The target was a winged helix DNA-binding domain-containing protein from Pseudomonadota, and the sequence shown may be only one domain of it. Winged helix folds are common in proteins that bind DNA.

Target sequence: MNLHFDEMISAPCRLGILATLVPGIPVSFTEMKTATSLSDGNLHVQTRKLADVGYIRIDKVKRGRRSVTEFQITELGLDRLKLYVMKLKQVLDGATGETRPAGGSRPRDDSAVWA

The binder was an antibody Fv, a VH and a VL domain, numbered sequentially along each chain.

Starting design: VH: QVQLQQPGAELVKPGTSMKLSCKASGYTFELYAIHWVKQRPGQGLEWIGMIHALTGLIKYNENFKSKATLTVDKSSSTAYMQFSSLTSEDSAVYYCVREGDYFTPSKGVLLYWGQGTTLTVSS VL: DIVLTQSPASLAVSLGQRATISCRASESLERESHNYLHWYQQKPGQPPKLLIFRASSLESGIPVRFSGSGSRTDFTLTINPVEADDVATYYCHQTLQTPWTFGSGTKLEIK

Modelled complex:
Amino acid sequence: MNLHFDEMISAPCRLGILATLVPGIPVSFTEMKTATSLSDGNLHVQTRKLADVGYIRIDKVKRGRRSVTEFQITELGLDRLKLYVMKLKQVLDGATGETRPAGGSRPRDDSAVWA
Amino acid sequence: QVQLQQPGAELVKPGTSMKLSCKASGYTFELYAIHWVKQRPGQGLEWIGMIHALTGLIKYNENFKSKATLTVDKSSSTAYMQFSSLTSEDSAVYYCVREGDYFTPSKGVLLYWGQGTTLTVSS
Amino acid sequence: DIVLTQSPASLAVSLGQRATISCRASESLERESHNYLHWYQQKPGQPPKLLIFRASSLESGIPVRFSGSGSRTDFTLTINPVEADDVATYYCHQTLQTPWTFGSGTKLEIK
């Protein structure tokens, strides 16, 4: 069996960053530190790595007189995350014999994709 | 069926504090943000902020930061908005709203609306 | 903050005719080839109901007589043909940047 998982996503720090950004609303550097519990330096490194491959955007925006760093997931980042999760679910479905929910219950809720 | 249940009306006196509730059903509560929107009679709509129970993210419209506090109770699948000190300017309809599903084209769009709570602040 | 300016403030249209509602944004709403501008219908005593998302995508269950167009800063909601059930107030809404903002509304009436 040859399983290819996106190494940018597989790192725990980067997976946590992407998960926080899934809602699509911009997240500030301070908010991301709180959500992920990453140090300043580690957060800076990990977000740069994600931005370099195009999975997130990093914007400097003005809020009053201060410049605030904000993060957002890109369409590419979200698509790559979805693919990552779909691969894991395929493995789990094969191991447990589980099948997808019936078509009449196609969810608008992301939780059904994970189950 | 995503549903957000809100009390229909609340009557309160100025200077009191109050907590509006929004009970969610039909989905896994903590996976989606709950947004709050204000509408004064005959006026437009104002976004107050949002809270995401799983990630802990809370964002406020700056105009509401000193007025409202957003919280959740995961065990009862309920979101709350608490007012710090009510004035007549707070009289409005308040909606809670869930976004569309994250892995669909409508992600990040205010899709599922509660019926709204009409808050009246009068002496 | 991104300001959304709707015009007209009110509109009276005969049954079977076309209604056109405009929304102009103070900044471009385009990101990654998508426009983060949405249209809502609100009837008295009801919450807003999503009609169009991301400028031109029709929400499930909404009649095809509703359509959206435009990009960047200039957006249009078109109702064609107008039916009696369409008497409501219509709002544009942007989700590009916080705080999320709404237009001031356009009231549609049948003349």

The site was mixed in character. Target loop residues Pro23, Ile25, Pro26 and Val27 formed a greasy patch, with Thr20, Val22 and the acidic Glu31 on helices beside it. Another helix offered Glu75, Leu78 and Lys82, strands contributed Arg57 and Gln72, and Trp114 sat in a loop near the end of the chain. In the starting model, VH covered the loop patch and reached Leu78 and Lys82 through CDR-H3, while VL worked mainly around Arg57, Gln72 and Glu75.

Every structure and binding effect described here was computed, not measured. Whether any of these designs really binds is unknown. Each variant carried one swap and was compared with the working design, meaning the best one so far in the predictions.

## VH Leu57Asp

The first variant made the swap Leu57Asp in CDR-H2. It was predicted to impair binding severely, so the working design stayed as it was. Leu57 had rested against the target's Val27 and Glu31. With Asp there, the model gave no placement reliable enough to compare contacts. A likely reason is charge: the swap replaced a greasy side chain with a negative one close to the target's own negative Glu31.

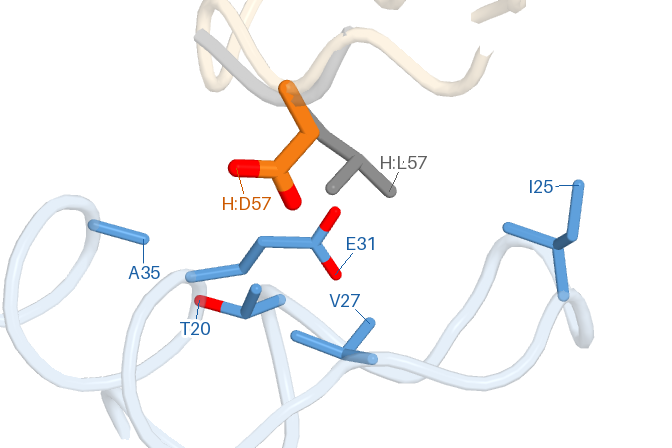
VH Leu57Asp laid onto the earlier design's pose, with the old side chain in gray, the new one in orange and target residues including Val27 and Glu31 in blue. Dashes in these pictures mark polar contacts in a single prediction; the discussion ignores those that don't recur across predictions.

## VH Leu31Phe

Next came Leu31Phe in CDR-H1, a swap predicted to be neutral; it was not carried forward. Leu31 had only grazed the target's Ser111, whereas Phe31 lay against Trp114 and Ala115. The larger aromatic ring plausibly explains the extra reach, but the new contacts brought no predicted gain.

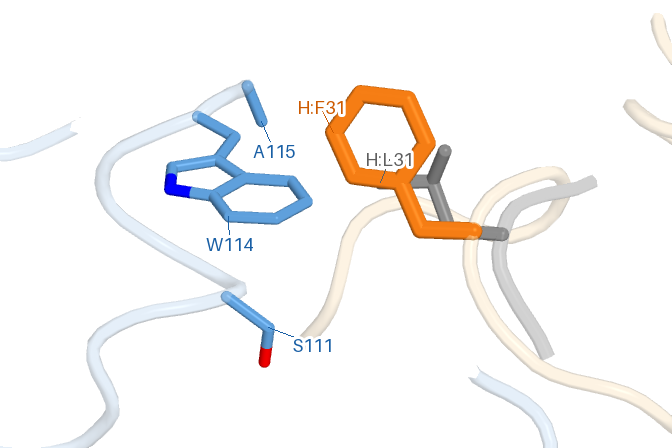
VH Leu31Phe beside target residues Ser111, Trp114 and Ala115.

## VH Lys107Gly

This variant carried Lys107Gly in CDR-H3. It came out ahead in the prediction by a plain margin and became the working design. Lys107 had lain along the target's Leu78, and Gly107 made no lasting contact. The whole pose shifted too: VH His52 came away from Pro23, and VH Phe103 lost Leu78. All the recorded contact changes were losses, so the contacts do not explain the improvement.

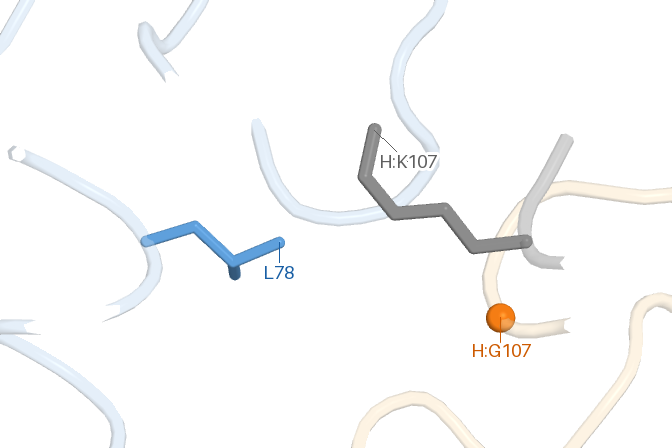
VH Lys107Gly beside target residue Leu78.

## VL Arg31Gly

Attention moved to the light chain with Arg31Gly in CDR-L1. The modelled interface deteriorated, plainly though not drastically, and the swap was dropped. Arg31 had packed against the target's Arg57, despite their like charges, and hydrogen-bonded to Gln72. Gly31 did neither. Nearby, VL Ser33 and Tyr36 gained hydrogen bonds to Glu75 as His34 lost its own. Glycine has no side chain to replace what arginine supplied, which probably outweighed any relief from the like charges.

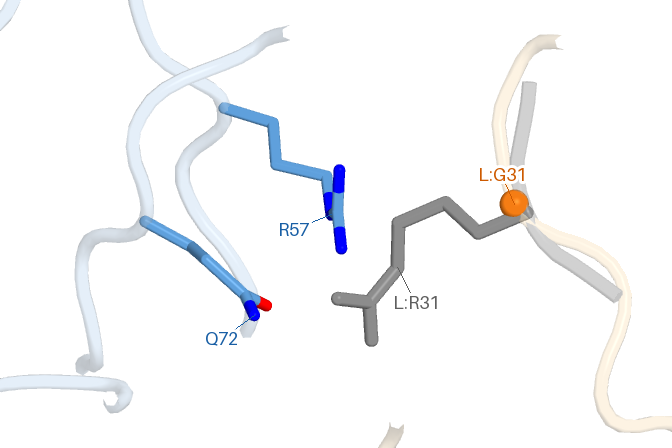
VL Arg31Gly beside target residues Arg57 and Gln72.

## VL Leu96Ile

The swap Leu96Ile, in CDR-L3, was predicted to be neutral, leaving the working design unchanged. Both side chains sat at the fringe, only just reaching the target's Gln72. Elsewhere, VL Glu32 gained packing against Glu75 while VL Thr98 lost Ile25. Leucine and isoleucine are similar in size and greasiness, so a small effect at so marginal a position is unsurprising.

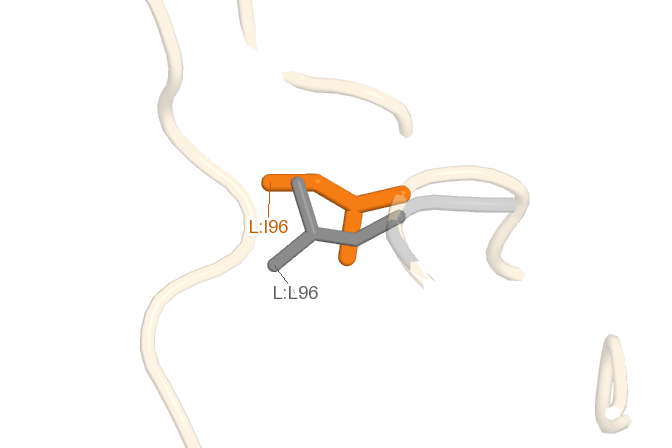
VL Leu96Ile, with no target residue close enough to be drawn.

## VH Phe103Tyr

Here CDR-H3 received Phe103Tyr, which changes a phenylalanine only by adding a hydroxyl group. Binding was predicted to be far weaker, and the swap was not kept. In the working design, Phe103 sat against the target's Lys82 and Val85. The tyrosine version produced no trustworthy pose, so its contacts cannot be read. One inference is that the added polar group was poorly tolerated in a largely greasy setting.

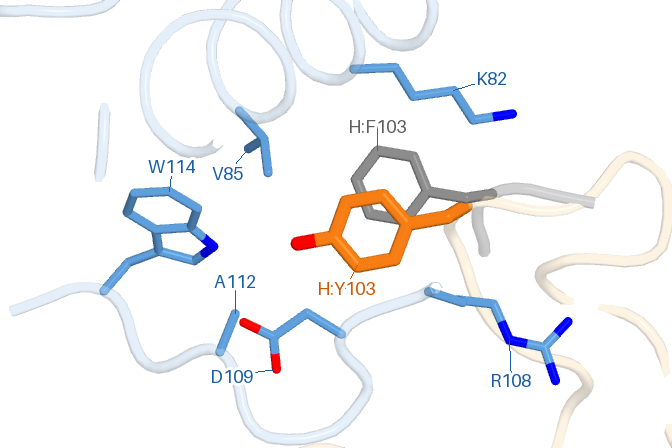
VH Phe103Tyr beside target residues including Lys82, Val85 and Trp114.

## VH Thr55Asp

The swap Thr55Asp put a negative charge into CDR-H2. It was predicted to be strongly deleterious, and the working design stood. Thr55 had been resting on the target's Thr20. Once again the model could not settle on a dependable placement, leaving no new contacts to compare. The added charge is the likeliest culprit, since Asp is close to Thr in size and the recorded partner, Thr20, offers no opposite charge.

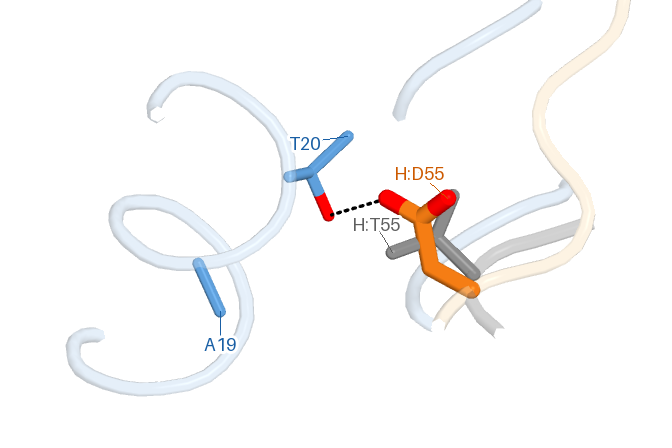
VH Thr55Asp beside target residues Ala19 and Thr20.

## VH Glu99Gln

In CDR-H3, Glu99Gln exchanged an acid for its neutral amide. This variant was predicted to improve binding by a large margin and became the working design. Glu99 had merely packed against the target's Pro23, while the side chain of Gln99 hydrogen-bonded to that residue's backbone. VH Phe103 also gained Leu78 and Leu81, and its backbone hydrogen-bonded to Lys82. There were costs on the light chain: His34 lost its hydrogen bond to Glu75, and Thr98 left Ile25. Gln keeps nearly the size of Glu without the charge, which may have suited this greasy neighborhood better.

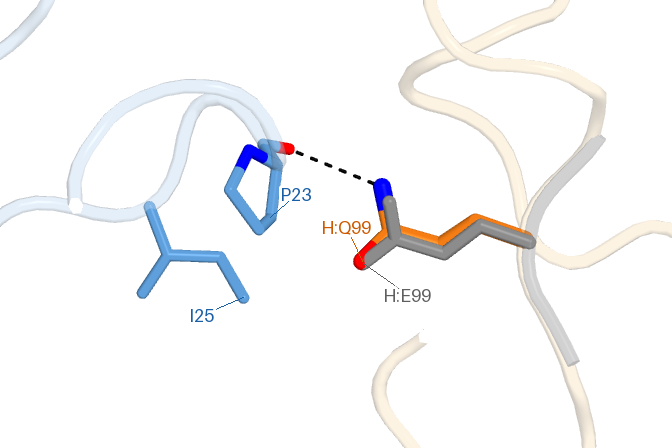
VH Glu99Gln beside target residues Pro23 and Ile25.

## VL Leu96Lys

Position 96 of CDR-L3 was revisited with Leu96Lys, a much bolder change in chemistry than isoleucine. It too was predicted to be neutral and was left behind. Lys96, like Leu96, made only slight contact with Gln72. Around it, VL His34 gained a hydrogen bond to Glu75, but Arg31 lost its bond to Gln72 and Arg54 lost a salt bridge with Glu75. With both a greasy and a charged replacement making little difference, the position appeared to matter little.

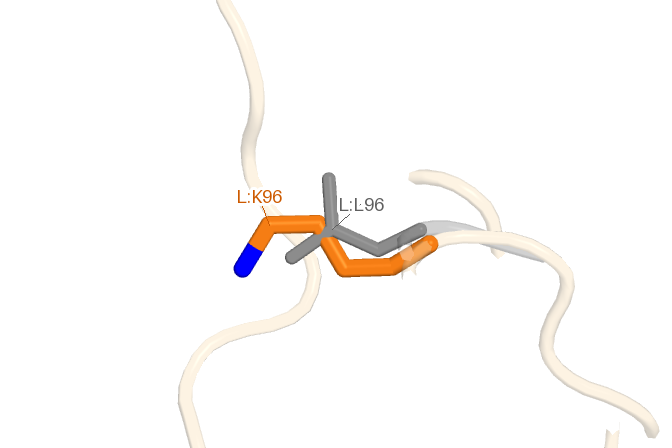
VL Leu96Lys, with no target residue close enough to be drawn.

## VH Phe103Pro

Phe103Pro returned to the CDR-H3 position where tyrosine had been tried. The modelled interface deteriorated badly, and the working design was retained. Phe103 now touched Leu78, Leu81, Lys82 and Val85, and its backbone hydrogen-bonded to Lys82. Pro103 kept only Leu78 and Lys82, without the backbone bond. VH His52 regained Pro23 and VL His34 bonded to Glu75, though VL Tyr36 and Arg54 lost their links to that residue. Proline is smaller and not aromatic, so it probably could not fill the same greasy space.

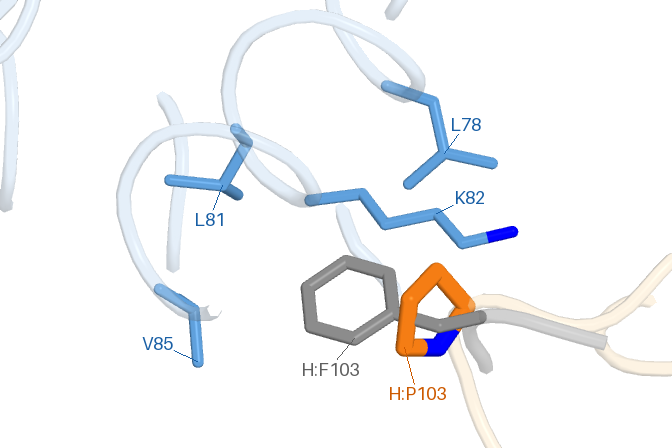
VH Phe103Pro beside target residues Leu78, Leu81, Lys82 and Val85.

## VH Gln99Phe

The swap Gln99Phe tested a large aromatic group in CDR-H3, at the position recently changed from Glu. It fell far behind in the prediction and was discarded. Gln99's hydrogen bond to the backbone of Pro23 gave way to simple packing on the same residue. The pose shifted, VH Phe103 lost its backbone bond to Lys82, and VL Tyr36 and Arg54 lost theirs to Glu75, though His34 gained one. Phenylalanine's side chain cannot make a polar bond like glutamine's, and its bulk may have helped to displace the pose.

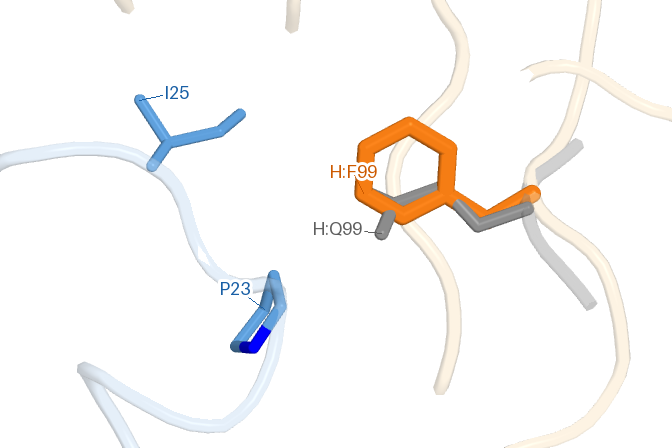
VH Gln99Phe beside target residues Pro23 and Ile25.

## VH His52Phe

In CDR-H2, His52Phe replaced one ring with a greasier one. The variant was predicted to be beneficial, by a plain margin, and became the working design. His52 had made only marginal contact with the target's Pro23; Phe52 packed firmly against both Val22 and Pro23. Trp114 also drew in more of VH, with a backbone hydrogen bond from Leu31 and packing from Tyr32 and Leu54. In exchange, VH Leu57 left Glu31, and VL Glu32 and His34 no longer packed on Glu75. Phenylalanine's greasy ring plausibly suited the Val22 and Pro23 surface.

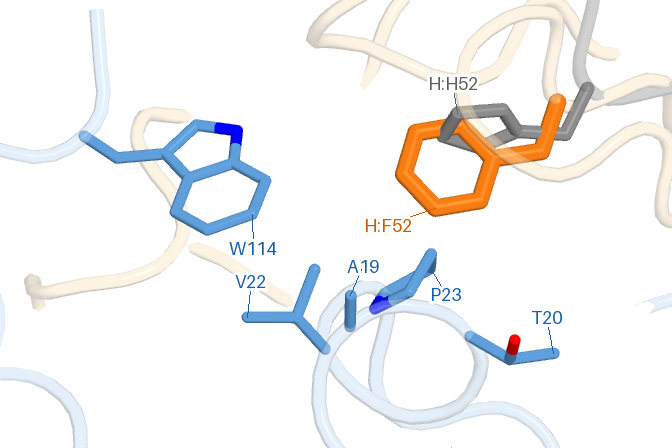
VH His52Phe beside target residues including Val22, Pro23 and Trp114.

## VH Thr55Ile

Thr55Ile brought a bulkier, greasy side chain to CDR-H2. Binding was predicted to be plainly impaired, so the swap was not adopted. Thr55 had packed on the target's Ala19 and Thr20; Ile55 kept Thr20 but traded Ala19 for Ala35. VH Leu57 regained Glu31, and VL Glu32 and His34 regained Glu75. Against that, VH Phe52 lost Val22, Leu54 lost Trp114, and Leu31 lost its backbone bond to Trp114. The extra bulk may have disturbed these neighbors.

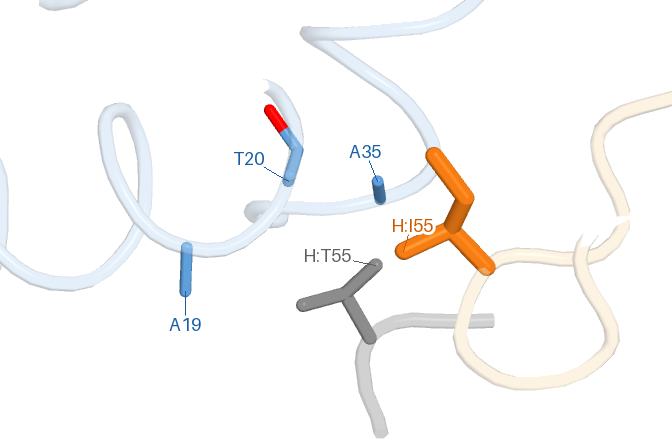
VH Thr55Ile beside target residues Ala19, Thr20 and Ala35.

## VL Glu30Leu

The swap Glu30Leu removed a charge from CDR-L1. It was predicted to make no real difference, and the working design did not change. Neither Glu30 nor Leu30 held any lasting contact with the target, which fits the flat result.

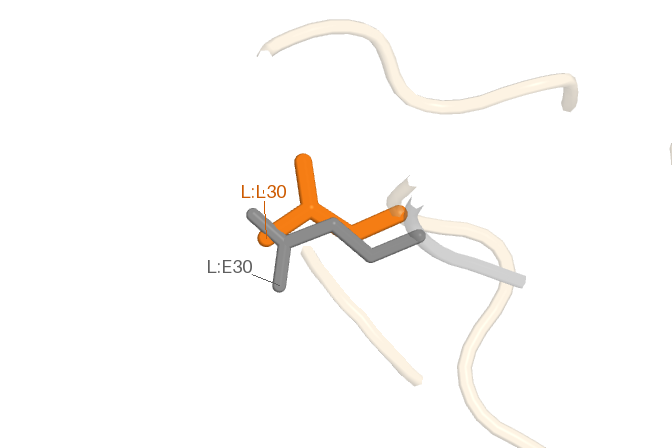
VL Glu30Leu, with no target residue close enough to be drawn.

## VH Thr55Val

Thr55Val offered CDR-H2 a greasy side chain close in size to threonine. The prediction placed it level with the working design, which was kept. Val55 touched Thr20 and Ala35, the same pair as Ile55. VH Leu57 exchanged Thr20 for Glu31, while Lys59 lost packing on Glu31 and Phe103 lost Val113. Since valine was tolerated and the larger isoleucine was not, size probably mattered more here than the loss of the hydroxyl.

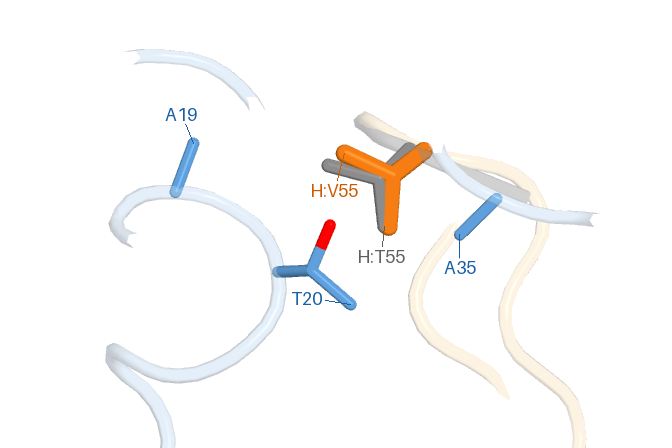
VH Thr55Val beside target residues Ala19, Thr20 and Ala35.

## VH Glu30Thr

Glu30Thr replaced an acid in CDR-H1 with a small neutral residue. It was predicted to be neutral and was not carried forward. Neither side chain settled against the target, so little effect would be expected.

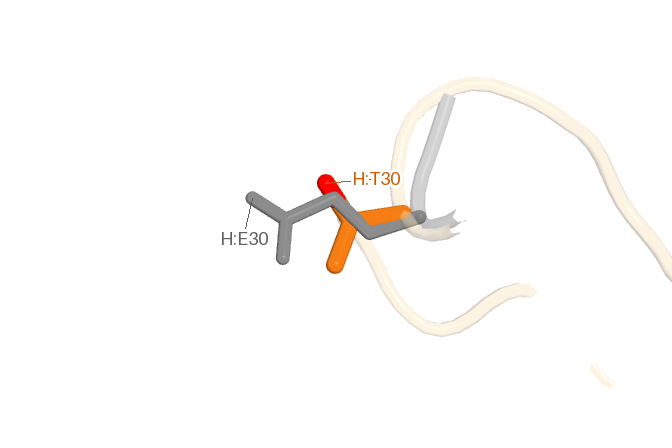
VH Glu30Thr, with no target residue close enough to be drawn.

## What the target wanted

The overall best was the working design that carried Lys107Gly, Glu99Gln and His52Phe, all in VH. It was predicted to bind far better than the start.

Final design: VH: QVQLQQPGAELVKPGTSMKLSCKASGYTFELYAIHWVKQRPGQGLEWIGMIFALTGLIKYNENFKSKATLTVDKSSSTAYMQFSSLTSEDSAVYYCVRQGDYFTPSGGVLLYWGQGTTLTVSS VL: DIVLTQSPASLAVSLGQRATISCRASESLERESHNYLHWYQQKPGQPPKLLIFRASSLESGIPVRFSGSGSRTDFTLTINPVEADDVATYYCHQTLQTPWTFGSGTKLEIK

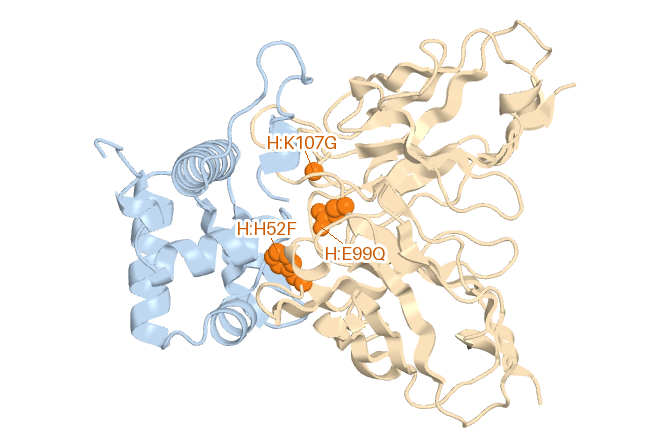
The whole final complex, with the target in pale blue, the binder in pale orange and the side chains that differ from the start as orange spheres.

The predictions favored a greasy, aromatic VH core with a few well-placed polar contacts. Phe103 carried the helix face around Leu78, Leu81, Lys82 and Val85, and both Tyr and Pro there were heavily penalized. Position 52 favored Phe over His against Val22 and Pro23. Position 99 favored Gln, able to hydrogen-bond to the backbone of Pro23, over either Glu or Phe.

At position 55, beside Thr20, the predictions favored a small uncharged side chain: Thr and Val were level, Ile was worse and Asp much worse. Leu57 was best left greasy, at least compared with Asp. Lys59, never varied, paired with Glu31 in a modelled salt bridge. On VL, Arg31 was worth keeping for Arg57 and Gln72.

What to avoid, then, was negative charge at VH positions 55 and 57, and excess bulk at 55. Gly107 was favored over Lys, for reasons the contacts left open. VH positions 30 and 31 and VL positions 30 and 96 tolerated the swaps tried, so they offered little leverage in these predictions.